Side-chain edits in a minibinder against a DUF6848 protein

The target, a DUF6848 domain-containing protein from Nitratidesulfovibrio, had the sequence: MSTTPKHSDDDTSTPETGGYATFEHSWTDRWADTEVSVSYRFRRPTPTHIKRMQATAHRNPAQAARALILDVIHPDDRATFQSDAETYPGIVTTMSAALIKAVGLGDLGN

The 91-residue starting binder was: SNESNENLTPEERKQKKLLIFTIEFIILLIKEQLKKNFENPDGKVTIKELREIEKKFEKIAKDFYENKDKMTLEELKKTIDEVHDLLMKLV

Here is the predicted structure of the unmutated complex.
């Protein structure tokens, strides 16, 4: 059985087994005057995901961003993301930008 | 020539393509956010601030598209940070 930290699903300092990484974002909800925080797991987008996103993004960048997120988000986080995005639509843009920046910079554990 | 080649390994060439795609997508997001902010100002960013962001964005985008094949990995990484920072001001 597991003898190394990389077999752990506890998410310490490396991506989870199965290639998911956690993305977190916090901000202040101006209307409620409270701090809001979201956290979702994404697997690494493939080059095919990136090409598809770019090919469709000219028509509707926000929908291309949402489609990418839904394609790579951990199944257990999908419903929570969709609910959060109804309340805070800006997280679609924030999370897709963070995800794509991480892919471009190689931060997702190449 | 379309190739900016300063001793790039095969892995670095793959990374360069990903960086270019990343910048292109964020540019599209910025364009959408600028349009939304100008059409429906909600007080987060003033019109004066929007014009300043738009001007800076237009310079960065122009420089990127004119030079993308010749840009080094370090220049592309810097550009990603610049366009990401602009996008965050709009959301």
């Amino acid at each position: 059985m597991s003898t190394t930290p990389k077999h752990s699903d506890d998410d310490t300092s490396t991506p989870e087994t199965g290639g998911y990484a956690t993305f977190e974002h916090s901000w202040t909800d101006r209307w409620a005057d409270t701090e809001v925080s979201v956290s979702y797991r994404f697997r690494r987008p493939t080059p095919t995901h990136i090409k598809r996103m770019q090919a469709t993004a000219h028509r509707n960048p926000a929908q291309a961003a949402r489609a990418l997120i839904l394609d790579v988000i951990h199944p257990d986080d999908r419903a929570t993301f969709q609910s959060d995005a109804e309340t805070y639509p800006g997280i679609v843009t924030t999370m897709s930008a963070a995800l794509i920046k991480a892919v471009g910079l190689g931060d997702l554990g190449n | 020539s379309n190739e900016s080649n300063e001793n790039l390994t095969p892995e670095e060439r793959k990374q360069k393509k990903l960086l270019i795609f990343t910048i292109e997508f964020i540019i599209l997001l910025i364009k959408e956010q600028l349009k939304k902010n100008f059409e429906n100002p909600d007080g987060k960013v003033t019109i004066k601030e929007l014009r300043e962001i738009e001007k800076k964005f237009e310079k960065i985008a122009k420089d990127f598209y004119e030079n993308k094949d010749k840009m080094t990995l370090e220049e592309l990484k810097k550009t990603i940070d610049e366009v990401h920072d602009l996008l965050m001001k709009l959301v």

The site was mostly helical and nonpolar, spanning the target's Ile50 to Ala65 and Thr93 to Leu105. The binder's first helix laid Phe21, Phe25, Leu28 and Leu29 against it, while its third helix met target Thr93, Thr94, Lys101 and Leu105. Every structure, and every gain, loss or neutral effect reported here, was computed rather than measured. Each candidate was built from and compared with the reference, the best design up to that point.

For Glu24 to Ser, in the first helix, predicted binding stayed about the same. Neither side chain touched the target consistently, which probably explains why the acid was dispensable. The reference was unchanged.

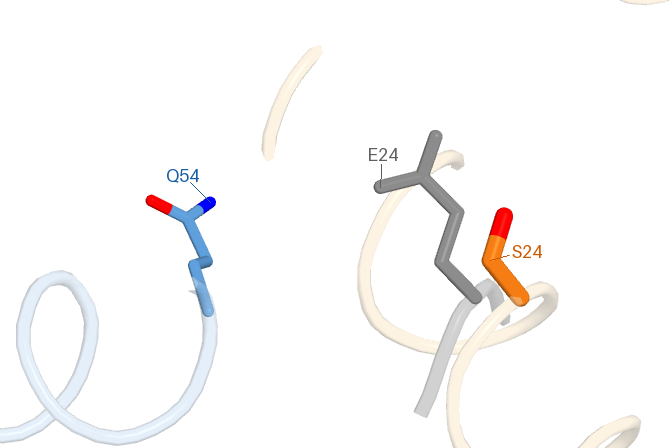
Glu24 to Ser near target Gln54, with the old side chain gray, the new one orange and target residues blue. In every panel, a dashed line is a polar contact in that particular model; some don't hold up in repeat predictions, and the text doesn't count them.

The candidate combining Phe21 to Trp, Leu29 to Tyr and Lys44 to Arg was predicted to lose much affinity. Phe21 had rested on target Ile50 and Gln54, Leu29 on target Pro61 and Thr93, and Lys44, in a loop, had grazed target Arg30. The edited binder could not be placed reliably, so no edit could be singled out, and all were discarded.

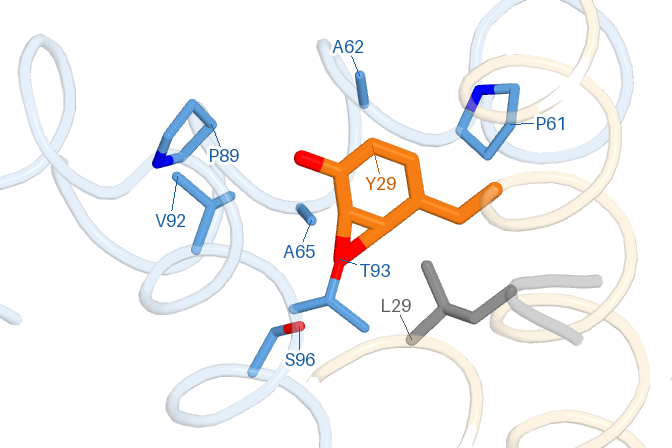
Leu29 to Tyr among target Pro61, Ala65 and Thr93.

By prediction, Leu28 to Arg made binding weaker. Leucine had covered target Ala57, His58 and Pro61. Arginine lost Ala57, and the binder's Glu32 lost its packing and backbone hydrogen bond with target Ala62. A long, charged side chain seemed a poor cover for this largely nonpolar patch, and leucine stayed.

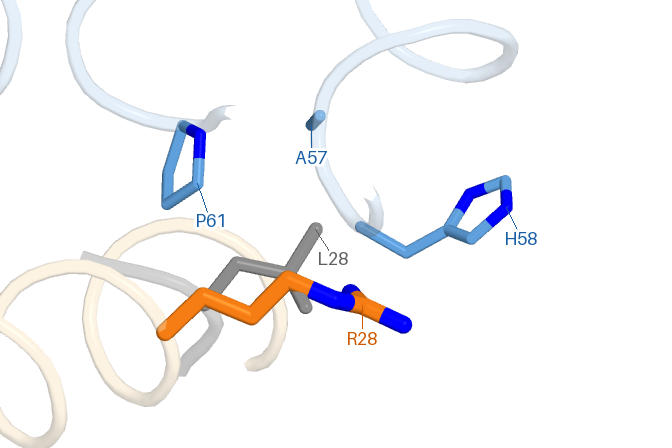
Leu28 to Arg beside target Ala57, His58 and Pro61.

In the Phe25 to Asn candidate, modelled binding was diminished. The ring had sat among target Met53, Ala57, Ala65 and Ile100, whereas asparagine reached only Ile100. The small polar amide probably left a hydrophobic pocket underfilled, and it was not retained.

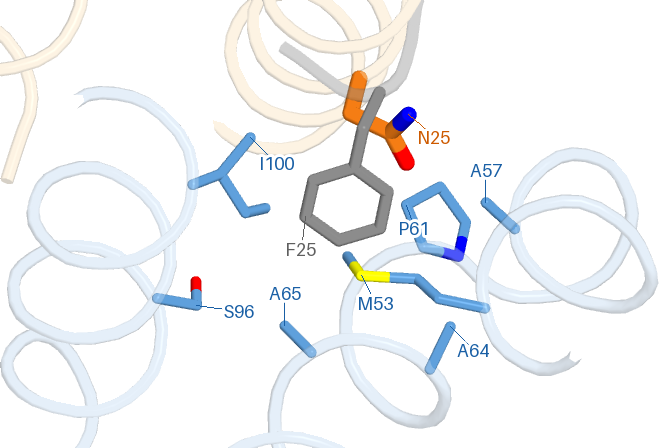
Phe25 to Asn among target Met53, Ala57, Ala65 and Ile100.

With Asp81 to Glu in place on the third helix, predicted binding rose. Both acids formed a salt bridge with target Lys101, and the binder's Glu32 lost its hold on target Ala62, so the contacts did not explain the gain. The longer side chain may have reached the lysine more comfortably. This candidate became the reference.

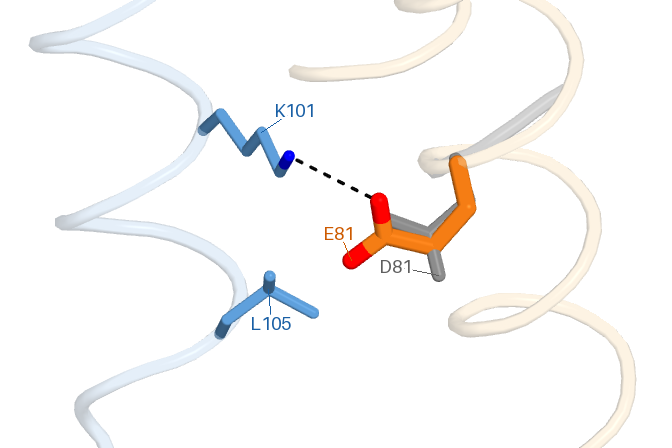
Asp81 to Glu beside target Lys101 and Leu105.

Bearing Gln15 to Lys, the binder was expected to bind about as strongly as the reference. Glutamine, on the first helix, had touched target Leu108; lysine kept that contact and added target Asp107. Contacts elsewhere were both gained and lost, and the edit was not carried forward.

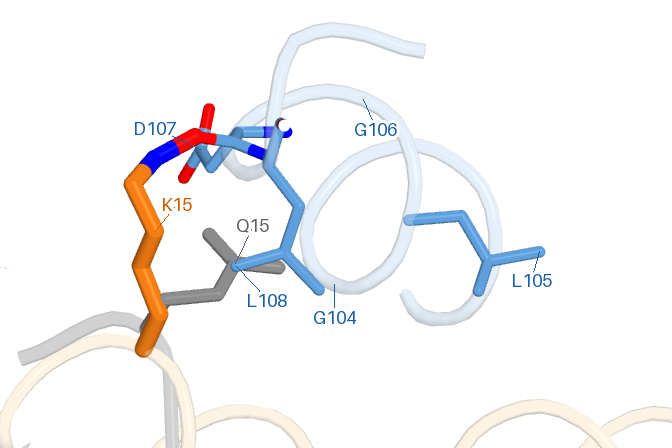
Gln15 to Lys near target Asp107 and Leu108.

For Phe21 to Leu, predicted binding went up. Phenylalanine had touched target Ile50, Met53 and Gln54, and leucine kept only Gln54. However, the binder's Thr22, Ile26 and Leu29 gained contacts with target Gly104, Ile100 and Pro61, respectively. The smaller side chain perhaps let the helix settle better. This candidate became the reference.

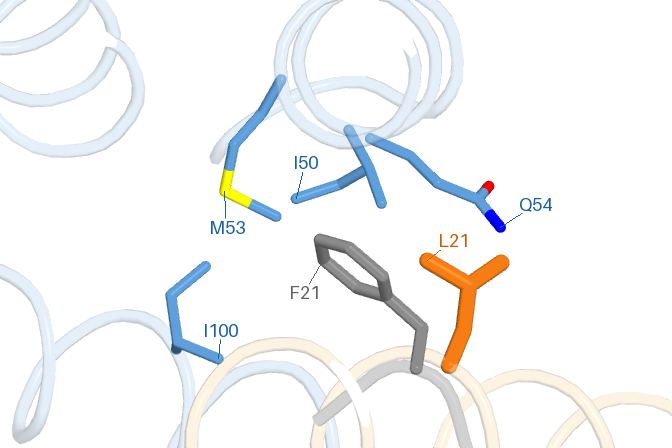
Phe21 to Leu beside target Ile50, Met53 and Gln54.

The Leu18 to Lys candidate was predicted to lose a great deal of affinity. Leucine had packed against target Val103, while lysine only brushed Val103 and Gly104, and the binder's Ile26 left target Ile100. A charge was probably ill suited to this nonpolar surface, and the edit was dropped.

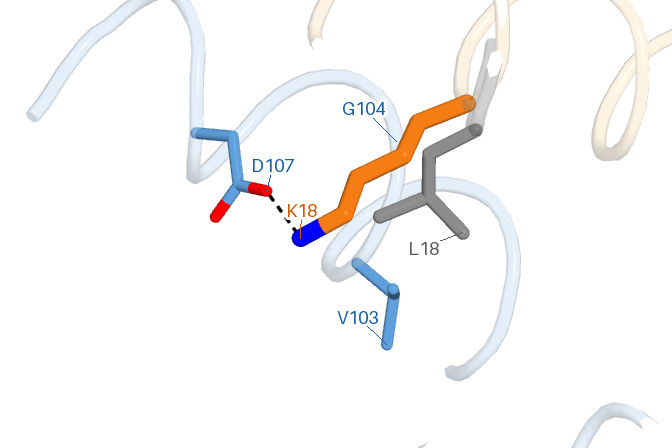
Leu18 to Lys near target Val103 and Gly104.

On the current reference, Gln15 to Lys made computed binding far weaker. Here glutamine had hydrogen-bonded to the backbone of target Leu105, and lysine found no lasting partner. The binder's Gln33 also lost its hydrogen bond to target Thr93. The edit had been neutral earlier, so its cost apparently depended on whether glutamine had a backbone bond to lose. It was again set aside.

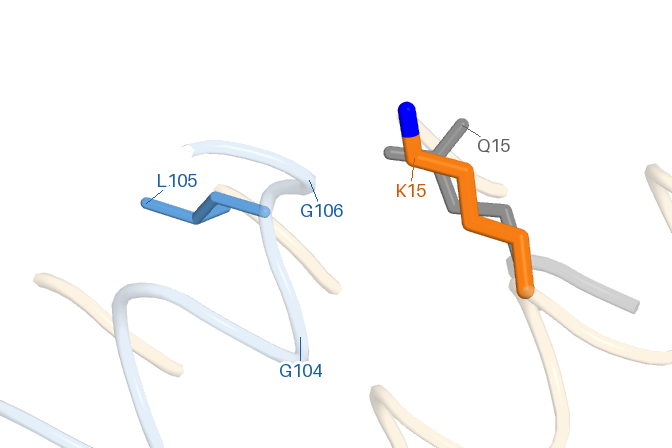
Gln15 to Lys near target Gly104, Leu105 and Gly106.

In the Thr22 to Ile candidate, predicted binding was reduced. Threonine had lain against target Ile100 and Gly104; isoleucine kept only Ile100, and the binder's Gln33 again left target Thr93. Added hydrophobic bulk thus bought no new packing, perhaps because the helices lay close here. Threonine stayed.

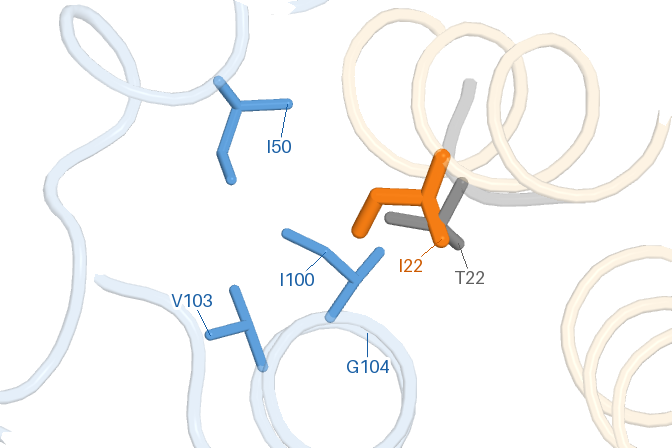
Thr22 to Ile beside target Ile100 and Gly104.

With Gln15 to Lys, Ile26 to Phe and His84 to Phe in place, modelled binding fell sharply. Lys15 traded the backbone bond to target Leu105 for contact with target Leu108. Phe26 extended beyond target Ile100 to Ala97 and Lys101, both of which Phe84 touched, as histidine had. Since Lys15 alone had been very costly on this reference, the two rings could not be judged. None of the edits was kept.

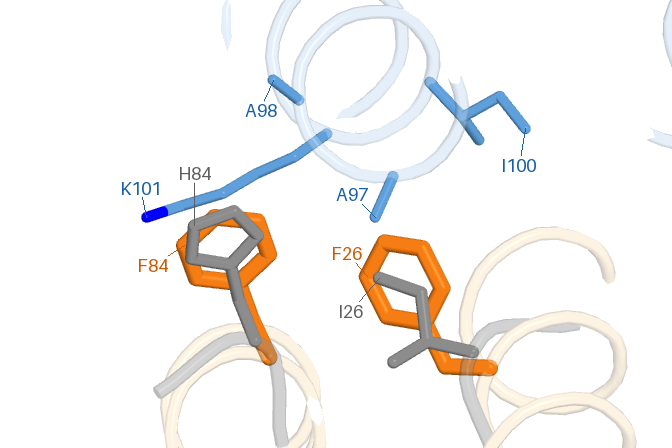
His84 to Phe and Ile26 to Phe around target Ala97, Ile100 and Lys101.

Bearing Leu18 to Phe, Glu24 to Pro and Lys44 to Glu, the binder was predicted to bind more strongly. Phe18 spread from target Val103 onto Ile50, Ile100 and Gly104, a nonpolar patch suited to a broad ring. Glu44 kept the contact with target Arg30 and added a salt bridge, replacing like charges with opposite ones. Pro24 made no stable contact where glutamate had grazed target Gln54, though the backbone of the binder's Leu21 now hydrogen-bonded to that residue. No edit could be credited alone, and all three entered the new reference.

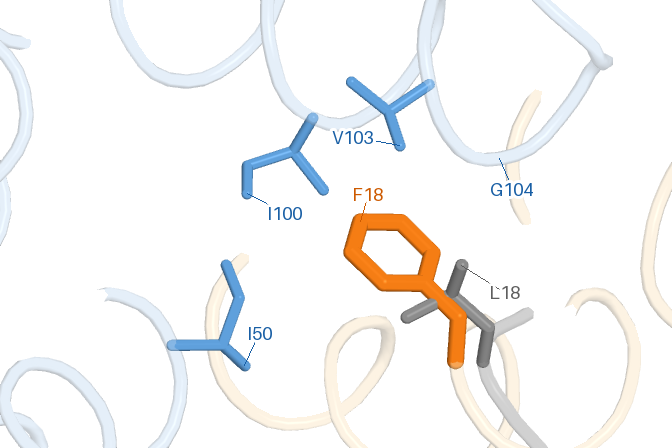
Leu18 to Phe among target Ile50, Ile100, Val103 and Gly104.

For Phe25 to Tyr, predicted binding dropped steeply. Tyrosine packed on and hydrogen-bonded to target Ser96 but lost target Ala57, while the binder's Phe18 came away from target Ile50 and Ile100. The new bond may not have repaid the cost of fitting a hydroxyl into a nonpolar pocket. The reference stood.

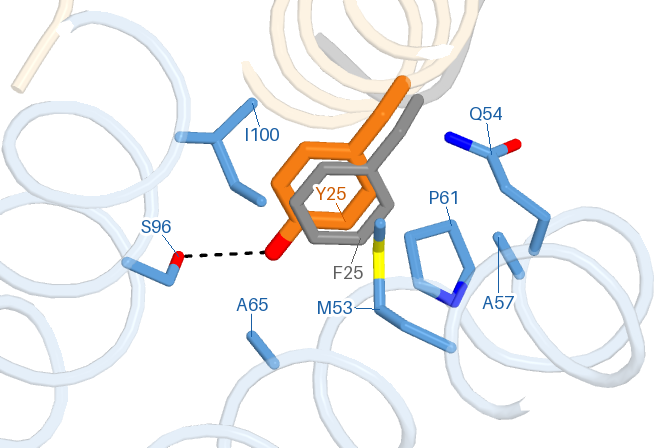
Phe25 to Tyr among target Met53, Ala57, Ser96 and Ile100.

The Leu29 to Tyr candidate was expected to lose much of the reference's affinity. Tyrosine kept target Pro61 and Thr93 and added Ala65, while the binder's Val91 slipped off target Thr94. These small shifts hardly explained the loss, although crowding by the ring would also fit the earlier result with Tyr29. Leucine was retained.

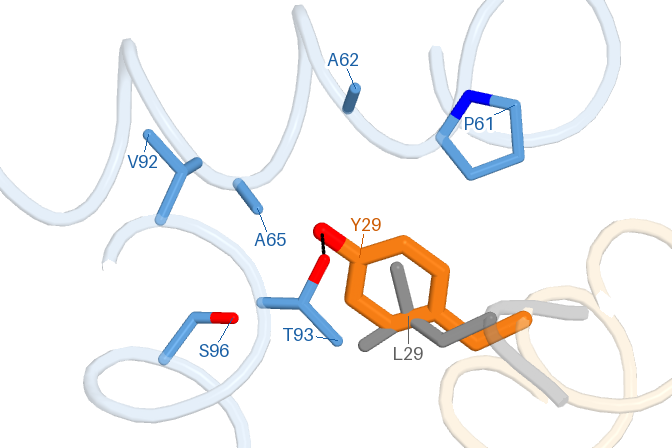
Leu29 to Tyr beside target Pro61, Ala65 and Thr93.

By prediction, Thr22 to Val, Phe25 to Met and Glu32 to Asp together made binding far weaker. Val22 added target Ile50 to its contact with Ile100, and Asp32 still touched target Pro61. Met25 also reached target Ile50 but gave up Ala57 and Ala65. Poorer filling of that pocket was a plausible cause, though not an isolated one, and the set was discarded.

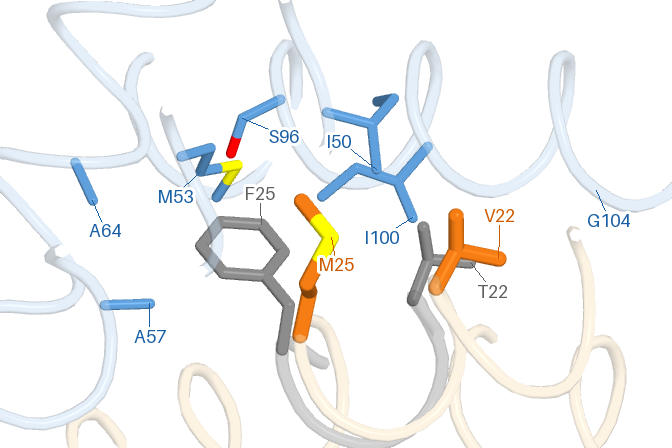
Phe25 to Met and Thr22 to Val near target Ile50, Met53 and Ile100.

In the candidate with Leu19 to Phe, Phe25 to Tyr and Asp42 to Glu, modelled binding was greatly diminished. Phe19 added target Leu105 to Gly104, and the loop residue at 42 had no stable contact in either form. Tyr25 again bonded to target Ser96, this time keeping Ala57. Its effect alone could account for the loss, which suggested that the hydroxyl mattered more than the Ala57 contact. The reference was unchanged.

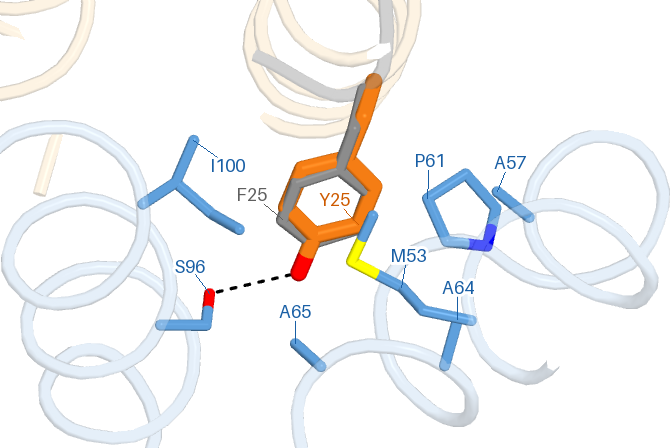
Phe25 to Tyr among target Ala57, Ala65, Ser96 and Ile100.

The best design overall carried Leu18 to Phe, Phe21 to Leu, Glu24 to Pro, Lys44 to Glu and Asp81 to Glu. It had a confidently modelled interface and was predicted to bind far better than the starting binder. Its sequence was: SNESNENLTPEERKQKKFLILTIPFIILLIKEQLKKNFENPDGEVTIKELREIEKKFEKIAKDFYENKDKMTLEELKKTIEEVHDLLMKLV

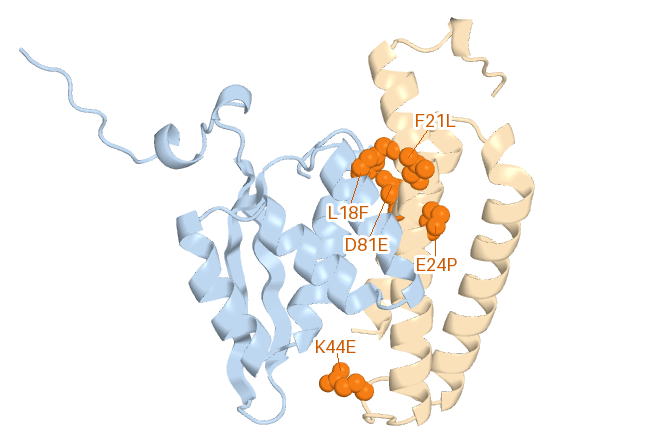
The final complex, with the target pale blue, the binder pale orange and side chains that differ from the start as orange spheres.

The predictions favored a closely fitted, mostly nonpolar first helix. Binder position 25 did best with phenylalanine among target Met53, Ala57, Ala65 and Ile100, and position 18 with a hydrophobic side chain over target Val103. Leucine suited positions 21, 28 and 29, and threonine position 22. Around this core, the preferred design used Gln15 to bond to the target backbone, Glu44 to pair with target Arg30, and Glu81 near target Lys101, although Glu81 finally packed on target Leu105 without that salt bridge. The predictions argued against positive charge at 18 or 28, asparagine or tyrosine at 25, added bulk at 22 or 29, and lysine at 15 once glutamine had found the backbone. Additional contacts alone did not reliably improve predicted binding.